Engineer: What surface does the binder cover? The target is a thioredoxin domain-containing protein from an unclassified Rhizobium, and the binder is a 72-residue minibinder.

Target: MAFAFCWLTLGAAAQADEWIHPGPALPHAQLVDQDDKDRSLDTLLRDRPVLVNFFFTGCQAVCPTQTAQLALLQAEIAKRQPLTGPQPLLLSVSLDPYGDTPASIRAYAERFGLVLGDKGNWLMLSGRQEELSAVWKAFDQDNGDPSQHASLFWIGHPTSKRWTRADVTTPPSVLLKLLTEATQ

Starting binder: SNRLEVLLRELASIIEYIEGLLSKARRELRRAPRNSEDAREIRRRIARLERHLAALRRIYREAERAYRESQQ

This is the structural model for those sequences.
């Protein structure tokens, strides 16, 4: 009976995805951050490790888990002194262009005590649907339901074009390790 | 440290909310026909909620430790 072979393969499925290259084809997207400041994705994605996740402020369980993990990750990154090289950038991209205004995103951030902006190396981004949908498409390599993007962290480096995915319940220490590895 | 207090309060509120969603989903599962598509869908939702709850409780403990350390 070949059941033992199938069970062995299933037992290995609980890990972060393997590294892929060249990863998502990054779009030229013009977005707006939580402070109503214009942001070009090209400018943001220069020569630094990046974590990309997807959110909407009405999200019930997945987004609160993501947000809390990223808040702790941000704190863990800040404790690592002295830092060498560019600090990782956290990019949270909206799935709801109409509901996620800069004001709505700021209110969401206040609920969690988040430190957003260039000071925090964390931007929560919204924008026109055409611009946002280009980002959604670039990170949805299986053409799945766009709401499934909220279940994954994308970690990579735009220059090396090495990317991986991690489940949103992945601990901050593991996420930081992946961010460090992205430059290799 | 003030931001860690805000985070802890929000996490406690979310944990309580997720516990409520989980309780509701378990009641729905008891009403669903056994081995139905509806029952399988509810079980998947319960599993997702349980994973998030476990992660949120871990995050709460980590945030609580960080808060205590910042007071010393």
């Amino acid at each position: 009976m070949a059941f033992a072979f199938c069970w062995l393969t299933l037992g290995a499925a609980a890990q972060a995805d393997e590294w892929i290259h060249p990863g998502p084809a990054l779009p030229h997207a013009q977005l707006v951050d939580q402070d109503d400041k214009d942001r070009s994705l090209d400018t943001l994605l220069r020569d630094r490790p990046v974590l990309v996740n997807f959110f909407f402020t009405g999200c019930q369980a997945v987004c609160p888990t993501q947000t809390a993990q990223l808040a702790l990750l941000q704190a863990e990154i800040a404790k690592r002194q002295p830092l060498t090289g560019p600090q990782p950038l956290l990019l949270s991209v909206s799935l709801d262009p109409y509901g996620d205004t800069p004001a709505s995103i700021r209110a969401y951030a206040e609920r969690f005590g988040l430190v957003l902006g260039d000071k925090g190396n964390w931007l929560m981004l919204s924008g026109r649907q055409e611009e946002l949908s280009a980002v959604w498409k670039a990170f949805d390599q299986d053409n799945g339901d766009p709401s499934q993007h909220a279940s994954l962290f994308w970690i990579g480096h735009p220059t090396s074009k090495r990317w991986t995915r991690a489940d949103v319940t992945t601990p901050p220490s593991v996420l930081l390790k992946l961010l460090t590895e992205a430059t290799q | 440290s003030n931001r860690l207090e805000v985070l802890l309060r929000e996490l406690a509120s979310i944990i309580e909310y997720i516990e409520g969603l989980l309780s509701k989903a378990r009641r729905e599962l008891r009403r669903a026909p056994r081995n139905s598509e509806d029952a399988r869908e509810i079980r998947r939702r319960i599993a997702r909620l349980e994973r998030h709850l476990a992660a949120l409780r871990r995050i709460y403990r980590e945030a609580e430790r960080a808060y205590r350390e910042s007071q010393q």

Analyst: It covers a largely nonpolar patch along the target helix carrying P64, T65, A68 and L72, flanked by Q60, A61, R111, F112 and the loop around T169. Two binder helices lie across it, the first providing E10, Y17 and I18, the second H52, A55 and I59. All structures and outcomes here are computed, and none has been confirmed by experiment.

Engineer: What does E10L/L11I/A55G do to the binder?

Analyst: The calculation strongly disfavors it, and no reliable pose emerges. In the starting design, binder E10 forms a salt bridge with target R111, which leucine cannot do. Glycine may also loosen the second helix where A55 meets target T169.

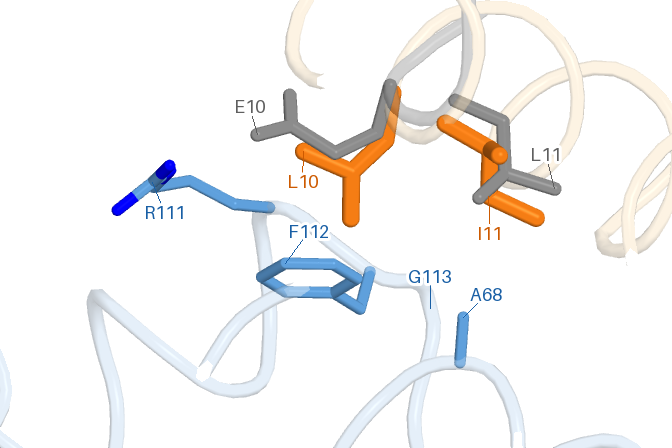
E10L and L11I are overlaid on the earlier pose near target A68, R111 and F112, with old side chains gray, new ones orange and target residues blue. Each close-up shows one of several predicted models, with close polar atoms joined by dashes; the text follows the consensus of the predictions, so the two can differ.

Engineer: And E10D/I18P?

Analyst: It is heavily disfavored, again without a dependable pose. Aspartate keeps the charge but may fall short of target R111. Proline replaces the isoleucine resting on target A61 and could distort the first helix.

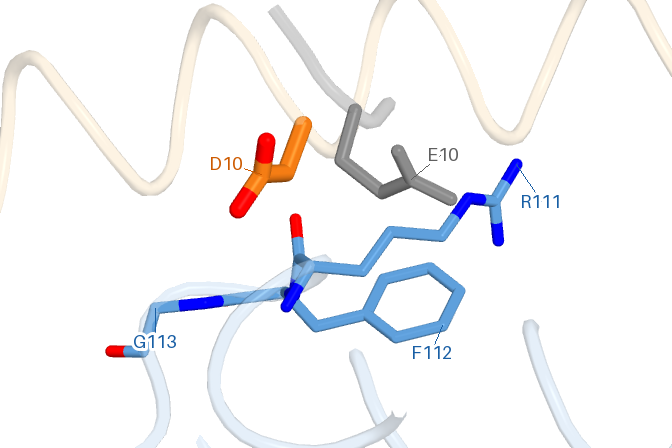
E10D is shown beside target R111, F112 and G113.

Engineer: How about L7I/I59L?

Analyst: This variant is favored and becomes the working design. Binder position 7 only grazes the target with either residue. Position 59 trades target A68 and L72 for P172 while keeping Q69, and binder L11 settles against target A68, though binder Y17 loses its hydrogen bond to target Q60. Better nonpolar fit is plausible, but neither substitution can be credited alone.

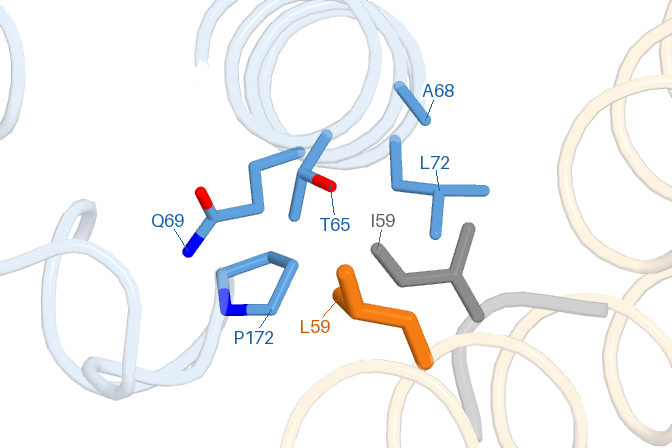
I59L is shown among target T65, A68, Q69, L72 and P172.

Engineer: What happens with R3F/I7F/E10D/H52M?

Analyst: The calculation comes down hard against it and cannot place the binder with confidence. In the working design, R3 hydrogen-bonds to target Q74 and the A71 backbone, and H52 to target T65. The replacements give up that polar chemistry, shorten the acid facing target R111 and add bulk at position 7.

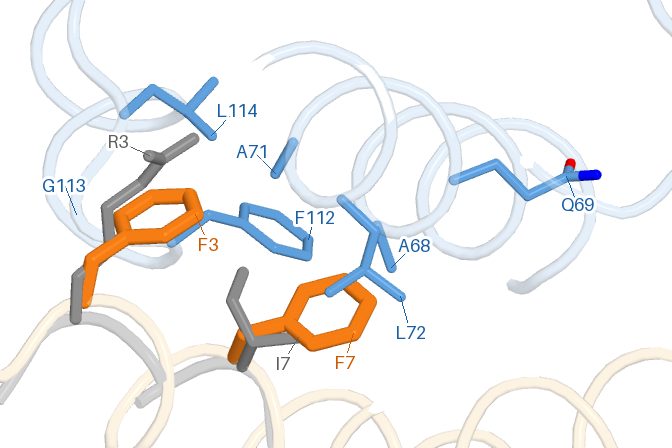
R3F and I7F are overlaid on the earlier pose near target A68, A71, L72 and F112.

Engineer: And I18A/E62M?

Analyst: That pair is strongly disfavored. Binder M62 packs against target P172, which glutamate only brushed, but A18 loses hold of target A61. Shrinking position 18 is the likelier cost, since it removes nonpolar contact.

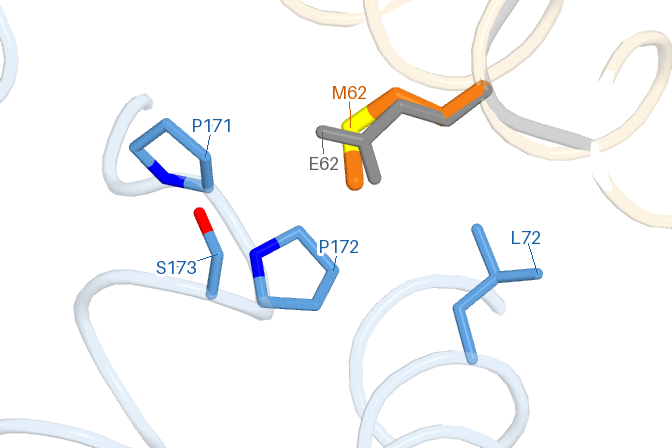
E62M is shown near target L72, P171 and P172.

Engineer: What about R51N/L56Y?

Analyst: It is sharply disfavored, leaving the pose uncertain. In the working design, binder R51 hardly reaches target T169, whereas L56 sits directly on target T65. A tyrosine ring may be awkward there, though the substitutions cannot be separated.

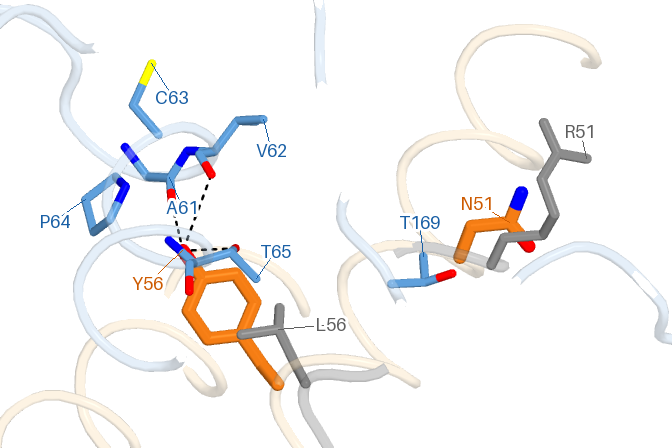
L56Y and R51N are shown near target V62, P64, T65 and T169.

Engineer: How does R3E/A63V fare?

Analyst: The calculation strongly disfavors it and offers no trustworthy pose. Glutamate cannot donate the hydrogen bonds binder R3 makes to target A71 and Q74. Valine adds a branch where binder A63 already meets target L72, possibly crowding it.

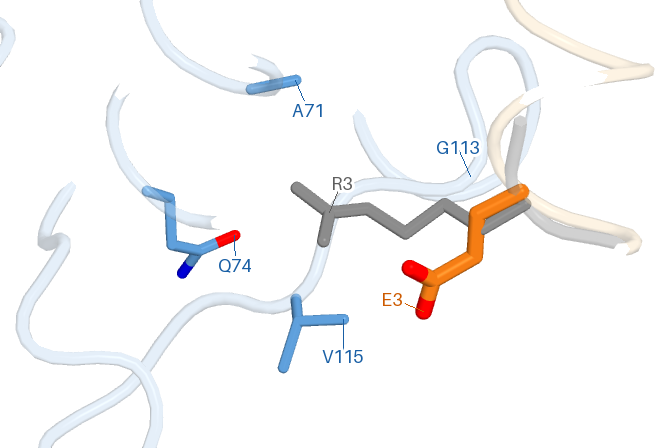
R3E is shown beside target A71, Q74, G113 and V115.

Engineer: And R3Y/L11Y/A55Y?

Analyst: This is also heavily disfavored, with no settled pose. Large rings replace the binder residues lying against target V115, A68 and T169, and may hold the helices off the surface.

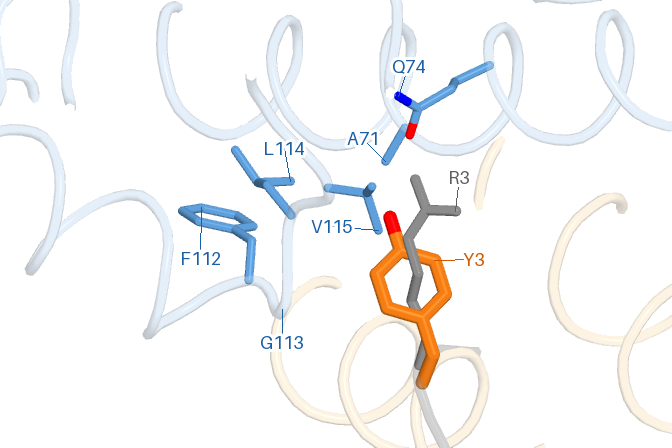
R3Y is overlaid on the earlier pose near target A71, Q74 and V115.

Engineer: What comes of I7P/A55L/L56S/L59I?

Analyst: It is disfavored by a wide margin. Binder L55 adds contact with target T65, S56 swaps packing on T65 for a hydrogen bond, and I59 loses target P172. P7 touches target A71, but proline may disturb the first helix, where R3 loses its bond to target Q74.

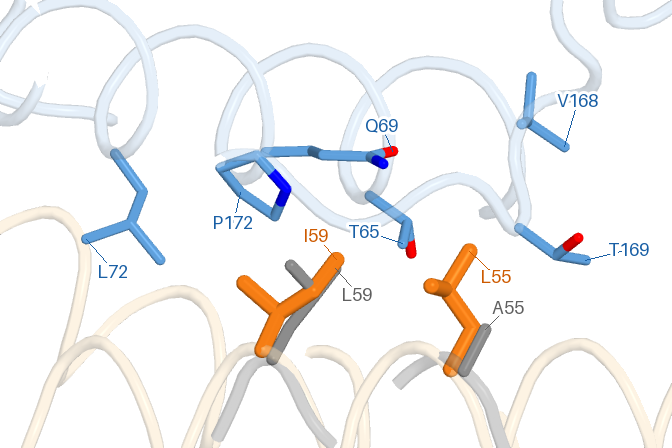
L59I and A55L are shown near target T65, Q69, T169 and P172.

Engineer: How about V6A/I14T/A66L?

Analyst: The calculation favors it, so all three enter the working design. Binder A6 keeps contact with target F112, T14 touches target A61 as well as P64, and L66 brushes target L72. Binder Y17 regains its hydrogen bond to target Q60, while R58 loses one to the target T169 backbone. The smaller side chains may let the first helix seat better.

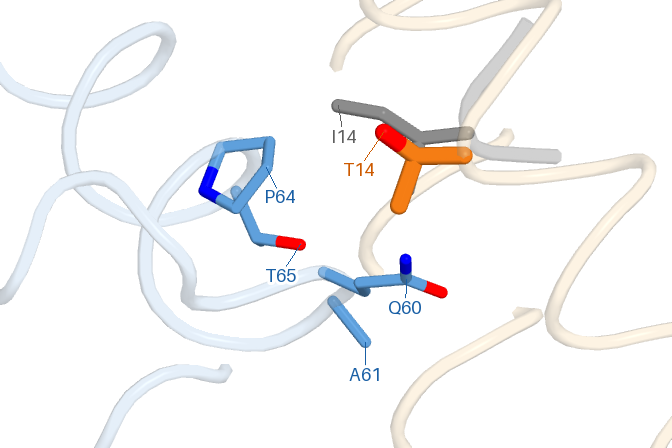
I14T is shown among target Q60, A61, P64 and T65.

Engineer: And E10R/A55L?

Analyst: The variant is strongly disfavored. Binder R10 still lies against target R111 and F112, but the salt bridge gives way to neighboring positive charges, which probably outweighs L55's added contact with target T65. Binder Y17 also loses its hydrogen bond.

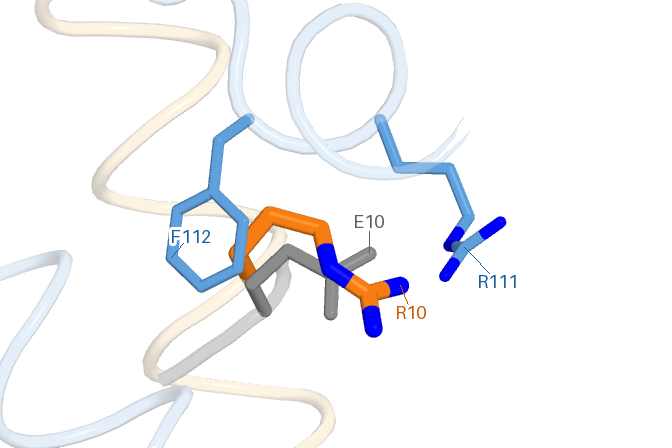
E10R is shown beside target R111 and F112.

Engineer: What does E10A/Y17N do?

Analyst: It too is heavily disfavored. Binder A10 keeps target F112 but loses R111, and N17 gives up the tyrosine's contacts with target Q60 and A61. Both replacements seem too short to reach the flanks of the patch.

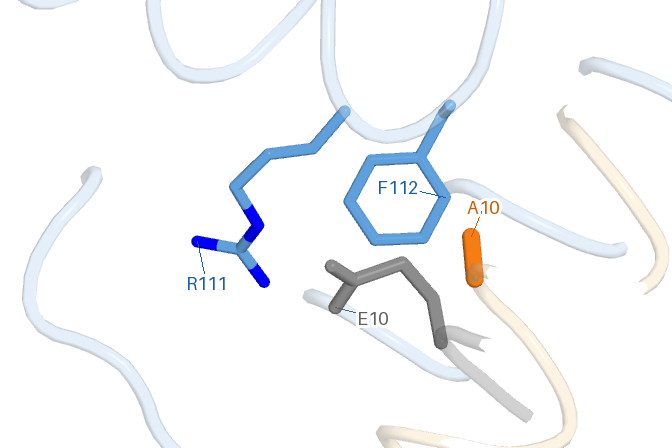
E10A is shown beside target R111 and F112.

Engineer: And Y17H/H52D/L56Y?

Analyst: The calculation weighs heavily against it. Binder H17 only skims target A61, D52 abandons target A61, V62 and T65, and Y56 stays on T65. A new salt bridge between binder E69 and target K79 apparently cannot offset those losses.

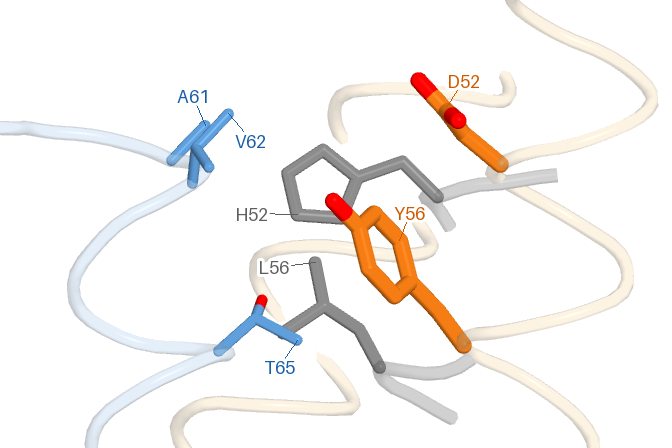
H52D and L56Y are shown near target A61, V62 and T65.

Engineer: How does I7L/L11I/A55V/E62M fare?

Analyst: It is favored and becomes the working design. Binder L7, restored, now packs against target A68, A71 and L72, and I11 keeps A68. V55 adds target T65 to T169, while M62 spans target L72 and P172 and removes an acid near target E76. Broader nonpolar contact plausibly outweighs binder R3's lost hydrogen bonds. L11I and E62M both appear in earlier disfavored variants, so a group's outcome need not apply to each member.

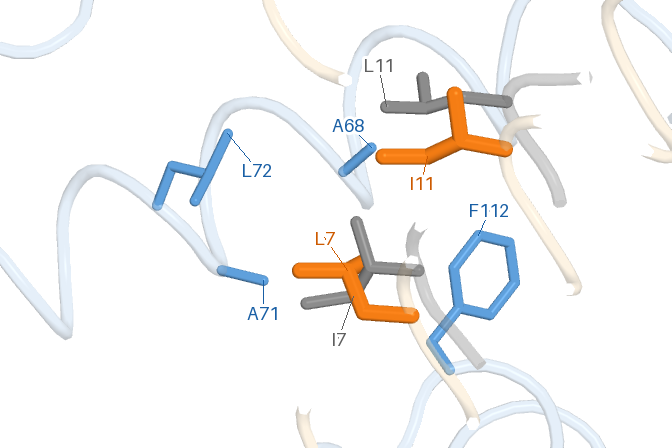
I7L and L11I are shown near target A68, A71, L72 and F112.

Engineer: What about L7F/T14L/H52I/A63S?

Analyst: This one is strongly disfavored. Binder F7 and L14 both gain target F112, and S63, like the alanine, hardly touches target L72. I52 loses target V62, V168 and the hydrogen bond to T65. Crowding around F112 is possible, but the contacts leave the cause open.

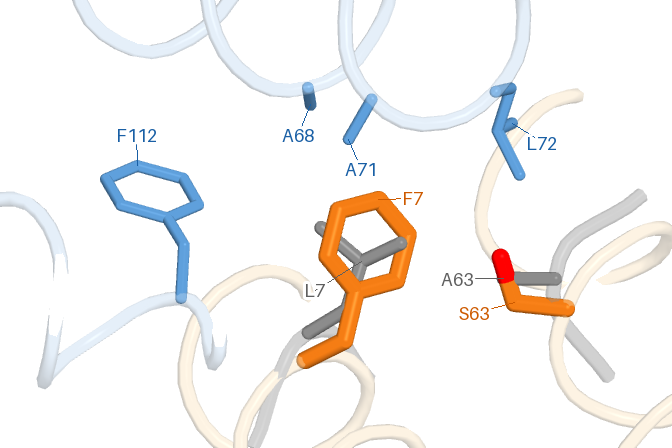
L7F and A63S are shown near target A68, A71, L72 and F112.

Engineer: And I11V/L56T/A63D?

Analyst: The calculation disfavors it by a long way. Binder V11 barely reaches target A68, T56 exchanges packing on target T65 for a hydrogen bond, and D63 puts a charge against target L72. Each plausibly erodes the nonpolar center.

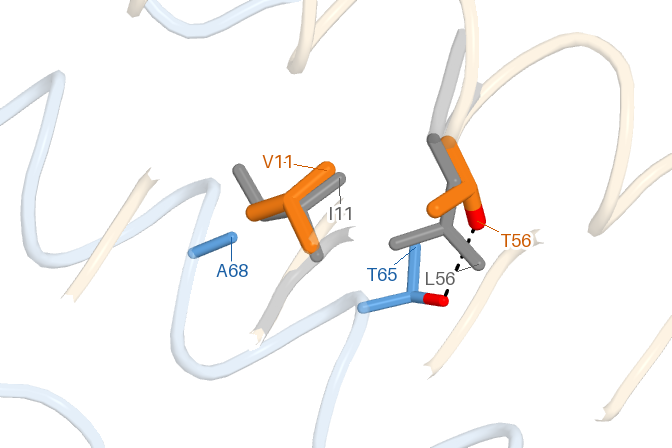
L56T and I11V are shown beside target T65 and A68.

Engineer: What happens with H52I/M62I?

Analyst: The calculation is about indifferent, and the working design stays. Binder I52 loses the hydrogen bond and only grazes target A61, V62 and T65, while I62 keeps target L72 but drops P172. The contacts do not explain why this costs so little, but it suggests H52I alone does not account for the earlier penalty.

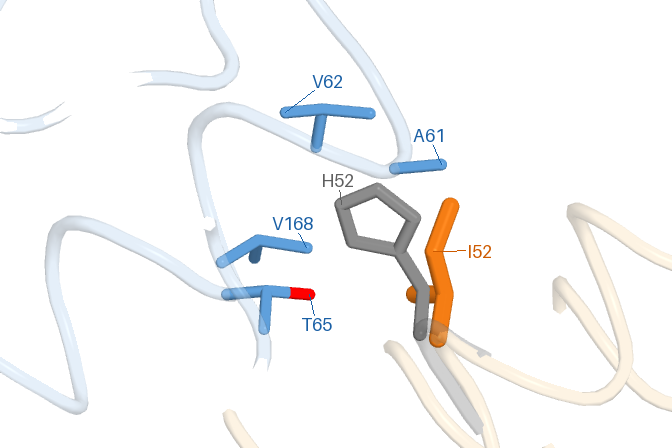
H52I is shown near target A61, V62, T65 and V168.

Engineer: Which design comes out best overall?

Analyst: The one carrying V6A/L11I/I14T/A55V/I59L/E62M/A66L. The calculation strongly favors it over the start and predicts its interface with confidence.

Its sequence is: SNRLEALLREIASTIEYIEGLLSKARRELRRAPRNSEDAREIRRRIARLERHLAVLRRLYRMAERLYRESQQ

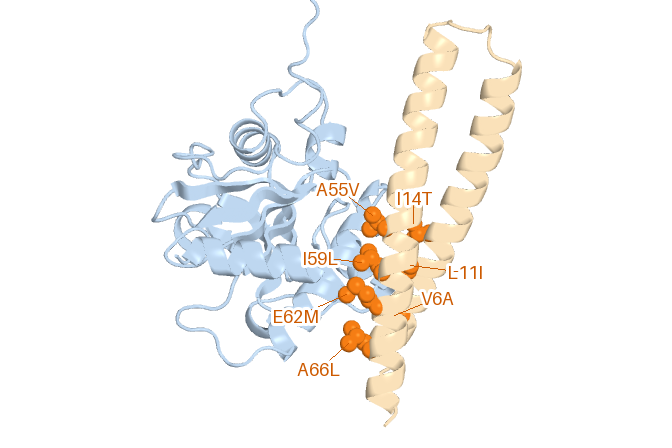
The final complex has the target in pale blue, the binder in pale orange and the side chains that differ from the start as orange spheres.

Engineer: What does this target want from a binder?

Analyst: The predictions favor medium-sized aliphatic side chains across the center: binder L7 and I11 over target A68, V55 and L56 over target T65, and L59 and M62 over target L72 and P172. At the flanks they favor glutamate at binder position 10, paired with target R111, and tyrosine at 17, reaching target Q60. Binder T14 and I18 cover target P64 and A61. Binder H52 hydrogen-bonds to target T65, although isoleucine is tolerated there alongside M62I.

The predictions argue against replacing binder E10, shrinking positions 17 or 18, putting proline in the first helix, or placing aromatic rings at 7, 11, 55 or 56. Small polar residues at 56 and aspartate at 52 or 63 also appear only in disfavored variants. Because every variant combines substitutions, these preferences are inferences from groups.